# A minibinder along a strand of an acyl-CoA thioester hydrolase

A tyrosine marked one end of this site on an acyl-CoA thioester hydrolase from Micrococcaceae. It lay on a strand with backbone available for pairing, near helices bearing an alanine and a glutamate. Every structure and binding outcome here came from computational prediction, not measurement.

Target sequence: MTRPGRAFVCPMPLRWSDQDLNAHVNNAKVVTLFEEARLQASAVWFRQAPQGPRLVRSLTVDYLHPLLYGEATTAHVWISRIGRTSFVVHHDLLQRGQACATGRSVMVHVDAETGQPTPIGAEMREALAAALIPDENSADDGATPRTPAAG

Starting binder: QDYFTFVLDNHGEFDFTVTAYDEDGNVLATANVHADEDDEDGVRVVLYDVDPDDISRIRIFFIDN

Here is the predicted structure of the unmutated complex.
Amino acid sequence: MTRPGRAFVCPMPLRWSDQDLNAHVNNAKVVTLFEEARLQASAVWFRQAPQGPRLVRSLTVDYLHPLLYGEATTAHVWISRIGRTSFVVHHDLLQRGQACATGRSVMVHVDAETGQPTPIGAEMREALAAALIPDENSADDGATPRTPAAG
Amino acid sequence: QDYFTFVLDNHGEFDFTVTAYDEDGNVLATANVHADEDDEDGVRVVLYDVDPDDISRIRIFFIDN
């Protein structure tokens, strides 16, 4: 259960086959790990609330430190902004308490029939609001993001 | 290695751009990619003429045609 002001946290197992010759996990794999983390968080956030289809408008990934195979890895996922038709999901990968890769996804709520952006309804908005950790952690403001504590 | 490549595991027909940046924010490479809705293996992205070790940031921006 995600608590206000705290991120959703889940394990992100790494595969031996994802590493390069230096035992570093391939940076391309980070994109896949972020997608998985978003899906796991969504399952919790929308457990009791409707969610319509949504599209990713953009994804930004920052590579801060190599991900090492053999180290326990977790994803921390939260929401930093909720707009009329869009919301921003942050997802960080941590090893030994250090953020190794950080990322953010701009998600757009869309109409299932037309595929066009459509306002986020009240129940969906309430679910997103429960996962909101405001502005000071937003990488979109140009500041170095800080990973929120586990909930 | 003079290129960076990955597979984007997404379904549907869409276009997107991928831009790689160094630690100072300089653009190292850009690709414009089209994904077909029938490609079950995802779409391969290739950024040419870039050392993957120089990349500090990737930005993917999705465009609807």

The 65-residue binder laid its fifth strand along target Arg57 to Tyr63, while its first strand rested against target Asn27 and Ala28. Each step edited the parent sequence, the best binder up to that point.

## The paired strands

Step 1 made R59D and I60V. Binder Arg59 had hydrogen-bonded to target Thr60, close to the like-charged target Arg104, and Ile60 had gripped target Leu59 through backbone and side chain. Predicted binding was weaker. Both replacements kept those partners and the charge clash disappeared, so the contacts did not explain the loss.

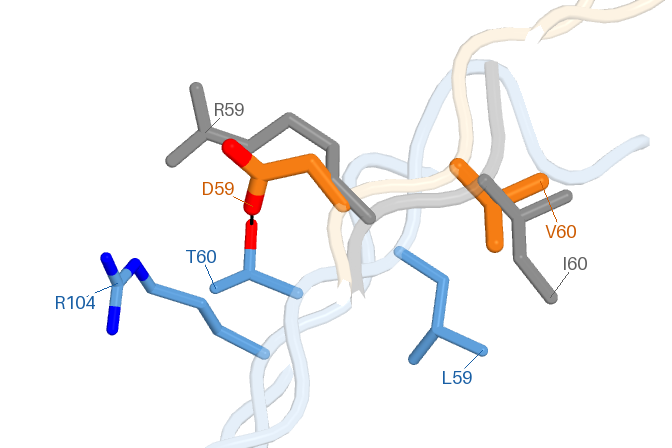
I60V and R59D near target Leu59, Thr60 and Arg104, with old side chains gray, new ones orange and target residues blue. Here and below, any dashes link polar atoms that lie close in one sampled model; only those that persist from model to model count as bonds in the text.

Step 2 combined I55K, S56H, R57Y and F62Y. Binder Ile55 and Ser56 had met target Tyr63, Arg57 had formed a salt bridge with target Asp62, and Phe62 had covered target Val56 and Arg57. The variant came out far behind in the prediction. The binder shifted, and its Tyr57 lay against Asp62 without a charge to match it, a plausible cost.

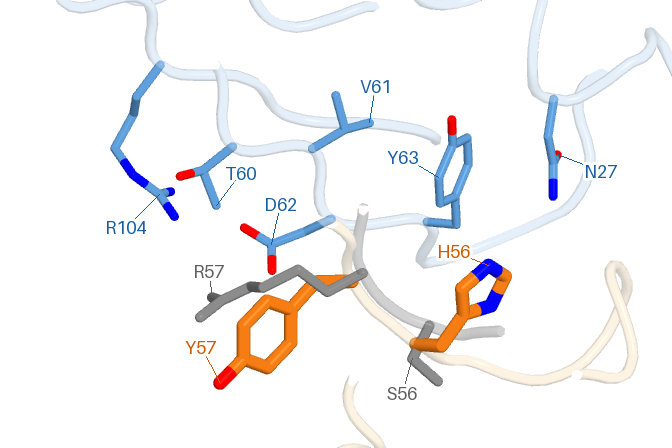
R57Y and S56H near target Asp62 and Tyr63.

In step 3, R57F and F61A replaced the salt-bridging arginine and a ring resting on target Arg57 and Ser58. The pair was predicted to diminish binding sharply. No reliable placement emerged, perhaps because charge pairing and packing were removed together.

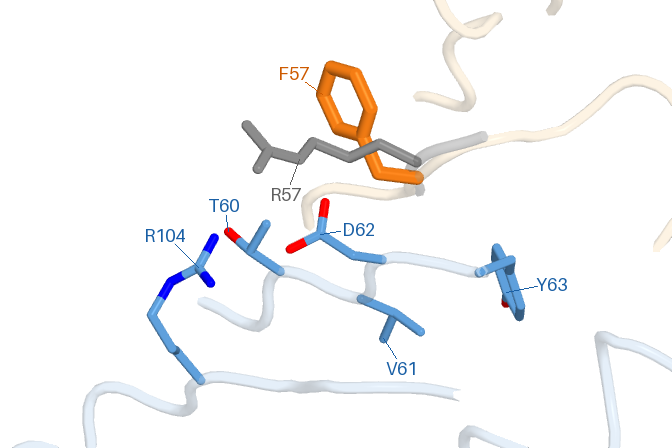
R57F near target Thr60, Asp62 and Arg104.

Step 4 tried R57N and F61Y at the same positions, facing target Asp62 and Ser58. Predicted binding was again much weaker, and the docking uncertain. Tyrosine preserved the ring, which cast suspicion on the uncharged asparagine without isolating it.

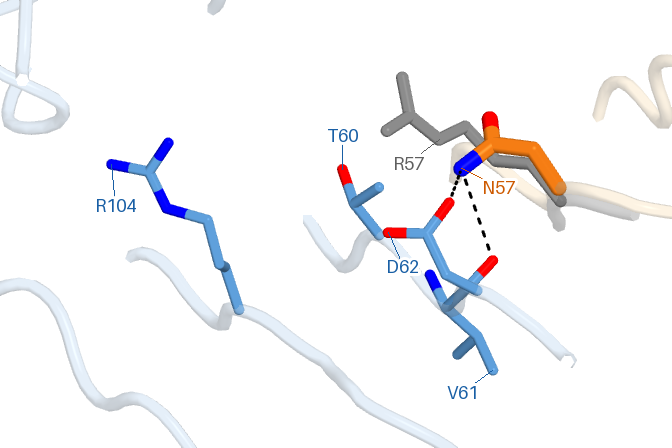
R57N near target Thr60, Asp62 and Arg104.

Step 5 brought R57K, I60Y and F61I to the residues touching target Asp62, Leu59 and Ser58, respectively. These were predicted to be very harmful, and the model could not settle on a complex. Lysine kept the charge, so the trouble may have been tyrosine's bulk or the missing ring at 61.

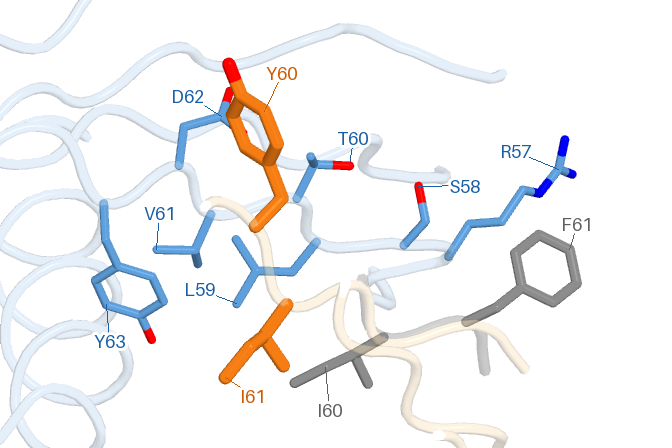
I60Y and F61I, overlaid on the parent's pose, near target Arg57 to Tyr63.

Step 6 paired F6G with I60H, removing nonpolar contacts with target Ala28 and Leu59. The design fell far behind in the prediction and lacked a dependable position. Glycine favors strands poorly, and histidine is a polar partner for leucine; either could have mattered.

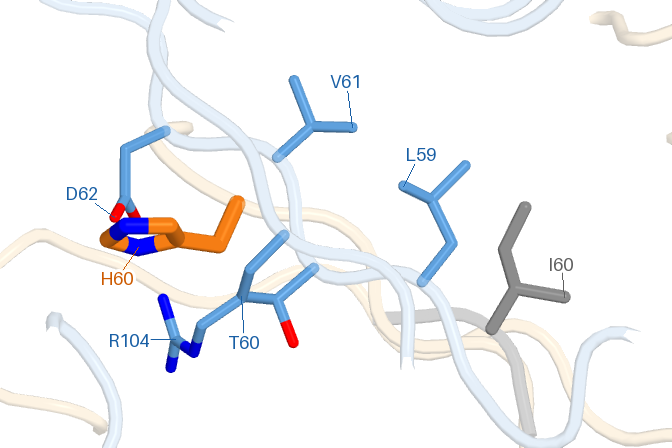
I60H, overlaid on the parent's pose, near target Leu59.

Step 7 made I55M, S56G and I58E. All three original residues had touched target Tyr63, and binder Ile58 had also paired with the backbone of target Val61. Predicted binding was far weaker, with no trustworthy arrangement. A charge in this nonpolar patch was a likely liability, as was glycine's flexibility.

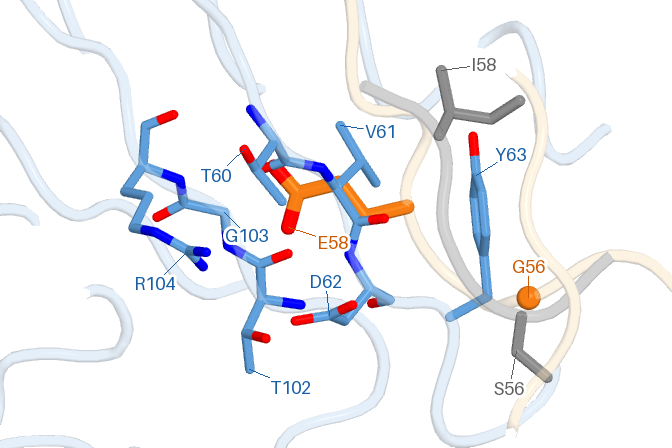
I58E and S56G, overlaid on the parent's pose, near target Val61 and Tyr63.

Step 8 introduced R59V and F62Q, where the binder had hydrogen-bonded to target Thr60 and covered target Val56 and Arg57. The edits were predicted to be harmless, though no improvement, and were not kept. Binder Gln62 retained the backbone bond to target Arg57, Val59 only grazed the strand, and Asp9 gained a backbone bond to target Glu35. Neither old side chain seemed essential.

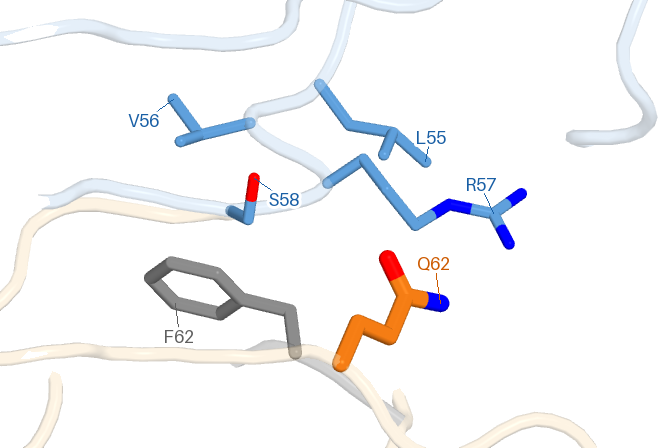
F62Q near target Val56 and Arg57.

Step 9 combined T5L, F6L, I58L and I60G. Binder Thr5 and Phe6 had bordered target Ala28, while the isoleucines had paired with target Val61 and Leu59. The set was predicted to diminish binding greatly, leaving the placement unresolved. Losing the side chain against Leu59 was a reasonable suspect.

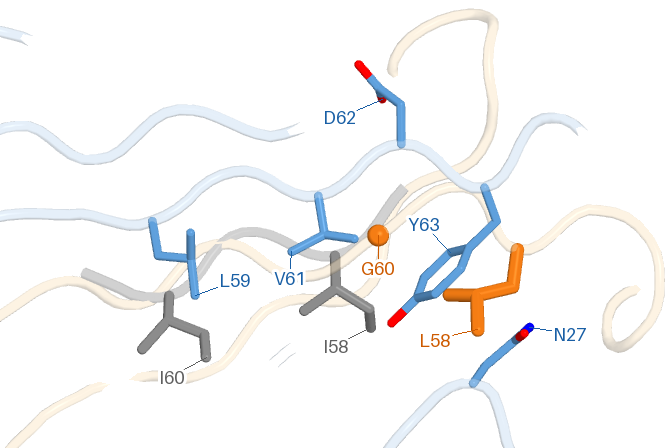
I60G and I58L, overlaid on the parent's pose, near target Leu59, Val61 and Tyr63.

Step 10 made R57K, R59E and F61R, at residues that had engaged target Asp62, Thr60 and Ser58, respectively. It came out far behind in the prediction. Binder Lys57 preserved the salt bridge, but Glu59 and Arg61 only skimmed the target. The bridge alone was evidently insufficient, and the lost ring may have counted.

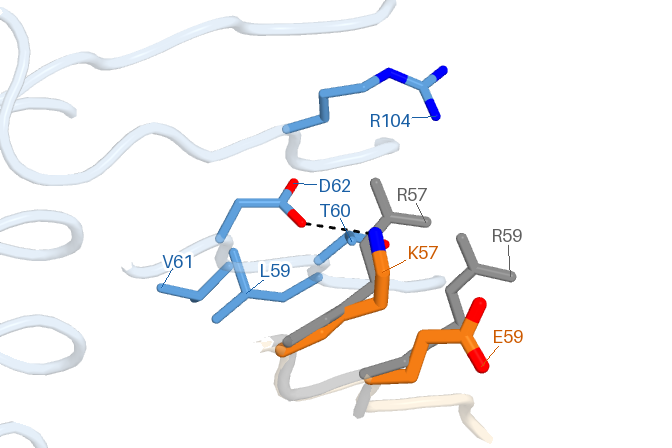
R57K and R59E near target Thr60, Asp62 and Arg104.

## Around target Glu35 and Val56

Step 11 joined D9R to R59E. Binder Asp9 had brushed target Glu35, and Arg59 had bonded to target Thr60 beside Arg104. The pair was predicted to boost binding and became the parent sequence. Binder Arg9 formed a salt bridge with Glu35, Asn10 reached target Val56, and Glu59 gave up the hydrogen bond but ended the repulsion. Better charge matching probably helped, though the edits' shares were unknown.

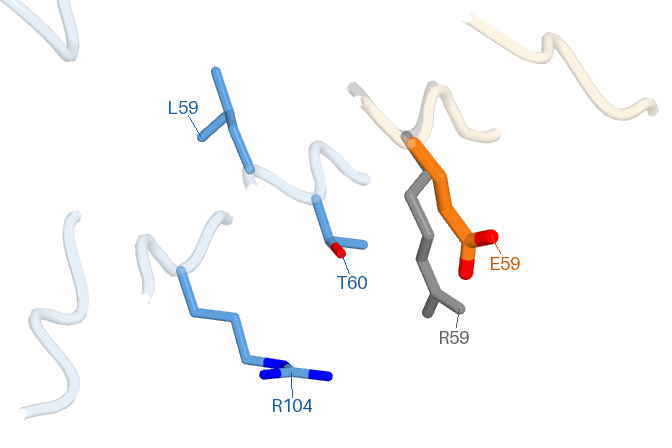
R59E near target Leu59, Thr60 and Arg104.

Step 12 made H11P, I55V and F62Q. Binder His11 had grazed target Arg54 and Leu55, Ile55 had leaned on target Tyr63, and Phe62 on target Val56 and Arg57. Predicted binding was stronger, and all three were carried forward. Binder Val55 kept Tyr63 and Gln62 kept target Arg57, while Leu8 and Phe16 closed around Val56 and Asn10 paired with its backbone. Binder Phe6 left target Ala28. Proline may have shaped the loop, with glutamine making room.

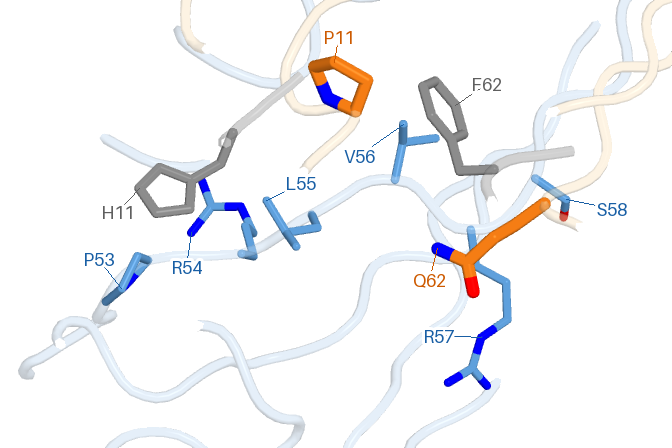
F62Q and H11P near target Arg54 to Ser58.

Step 13 tried G12V, I58M and I60Y, whose predecessors had lain by target Leu55, Val61 and Leu59, respectively. They were predicted to be very harmful, and no convincing complex formed. As in step 5, tyrosine at 60 may have been too large, although valine could also have strained the loop.

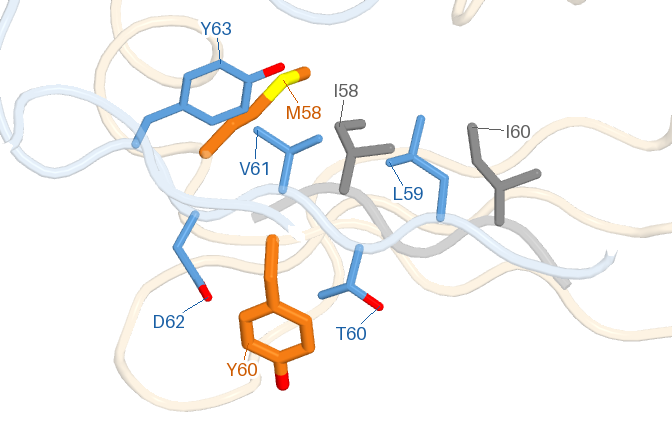
I58M and I60Y, overlaid on the parent's pose, near target Leu59, Val61 and Tyr63.

In step 14, L8R and F14A replaced a leucine against target Val56 and a ring lightly touching target Leu55. Predicted binding was much weaker. Binder Arg8 made a salt bridge to target Glu35, but the binder moved, Ala14 found no lasting contact, and Phe4, Arg9 and Asn10 lost packing. The added charge apparently could not replace the nonpolar fit.

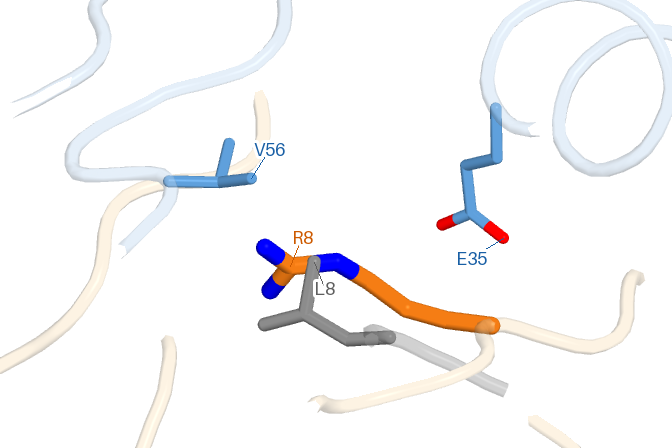
L8R near target Glu35 and Val56.

## From target Tyr63 back to Glu35

Step 15 combined Q1S, A20L, S56A and I58L. Binder Gln1 and Ala20 had made no lasting target contact; Ser56 had paired with target Tyr63, and Ile58 had touched that residue while pairing with target Val61. The variant came out ahead in the prediction and became the parent sequence. Both backbone pairings survived, and binder Leu58 now nestled against target Leu59 and Val61. That fit may have helped, as might the edits away from the interface, through the fold.

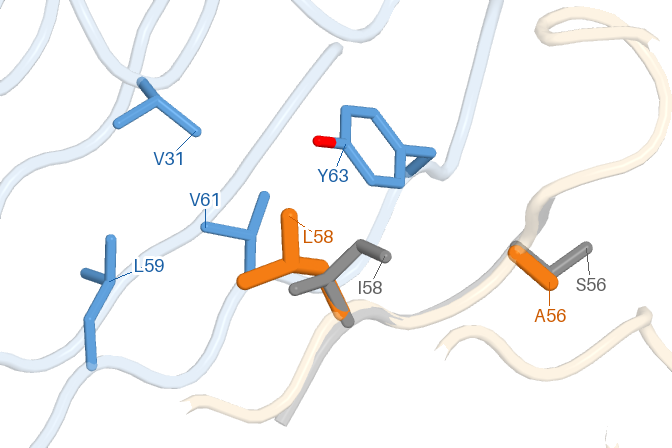
I58L and S56A near target Val31, Leu59, Val61 and Tyr63.

Step 16 made A56I, E59F and F61Y, where the binder had paired with target Tyr63, skimmed Leu59 and Thr60, and rested on Ser58. These were predicted to diminish binding. Binder Phe59 covered target Ser58 and Thr60, and Tyr61 met target Arg57, but the binder slid, loosening its hold on target Ala28 through Phe4 and on Leu55 and Val56. The added bulk may have displaced it.

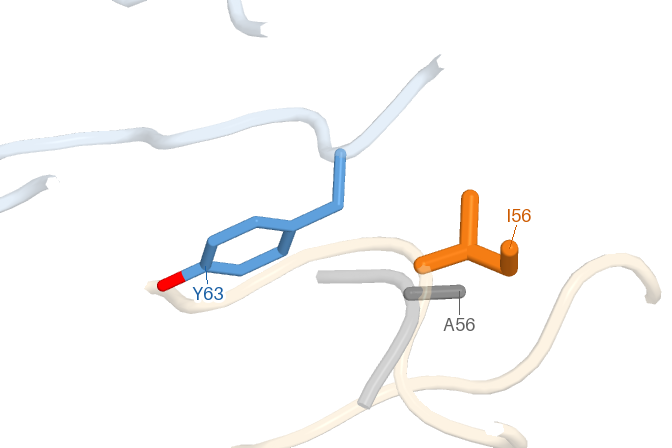
A56I near target Tyr63.

Step 17 introduced R9E, P11Y and E59R. Binder Arg9 had bridged to target Glu35, Pro11 had brushed target Leu55 and Val56, and Glu59 had skimmed target Thr60. The design came out far behind in the prediction. Binder Arg59 regained its bond to Thr60, but Glu9 faced the like-charged Glu35, Tyr11 made no stable contact, and packing against target Leu55 and Val56 was lost. Repulsion and an altered loop were both plausible causes.

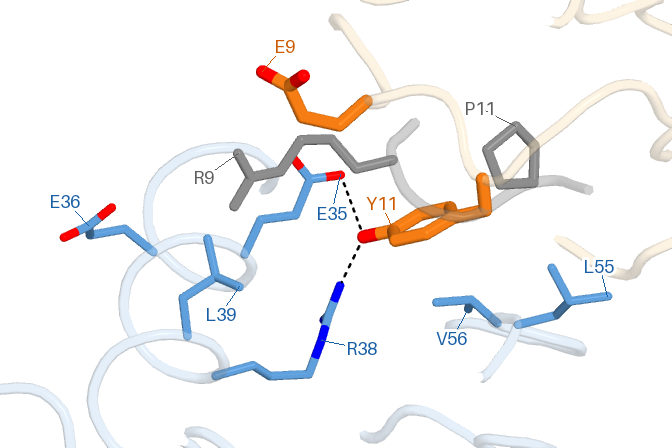
R9E and P11Y near target Glu35, Leu55 and Val56.

## What the target wants

The best design came from step 15 and carried Q1S, D9R, H11P, A20L, I55V, S56A, I58L, R59E and F62Q. Its predicted binding was far stronger than the starting binder's, with a confidently modelled interface.

Final binder: SDYFTFVLRNPGEFDFTVTLYDEDGNVLATANVHADEDDEDGVRVVLYDVDPDDVARLEIFQIDN

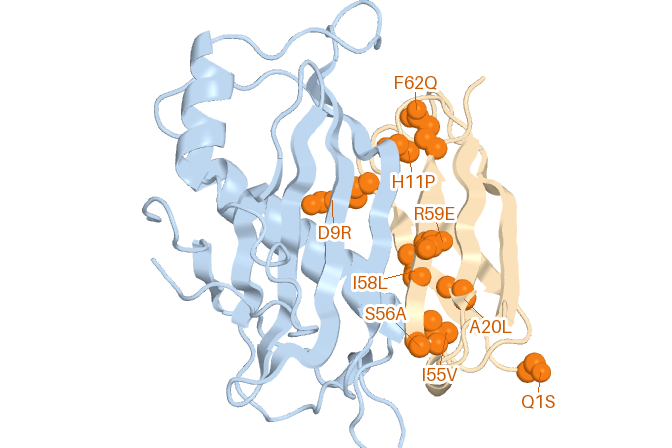
The final complex, with target pale blue, binder pale orange and side chains differing from the start as orange spheres.

Edits always came in groups, so individual preferences remained inferences. The predictions favored backbone pairing of binder positions 56, 58, 60 and 62 with target Tyr63, Val61, Leu59 and Arg57. That strand did best with a small residue at 56, leucine at 58, isoleucine at 60, arginine at 57 for target Asp62 and phenylalanine at 61 over target Ser58. Positions 59 and 62 accepted glutamate and glutamine.

Beyond the strand, the predictions favored arginine at binder position 9 opposite target Glu35, proline at 11, and nonpolar Leu8, Phe14 and Phe16 around target Leu55 and Val56. Binder Phe4 and Phe6 covered the helical surface at target Asn27, Ala28 and Val31. The predictions argued against an acid at binder position 9 or 58, glycine in the contacting strands, rings at 60, and trading nonpolar packing for another salt bridge.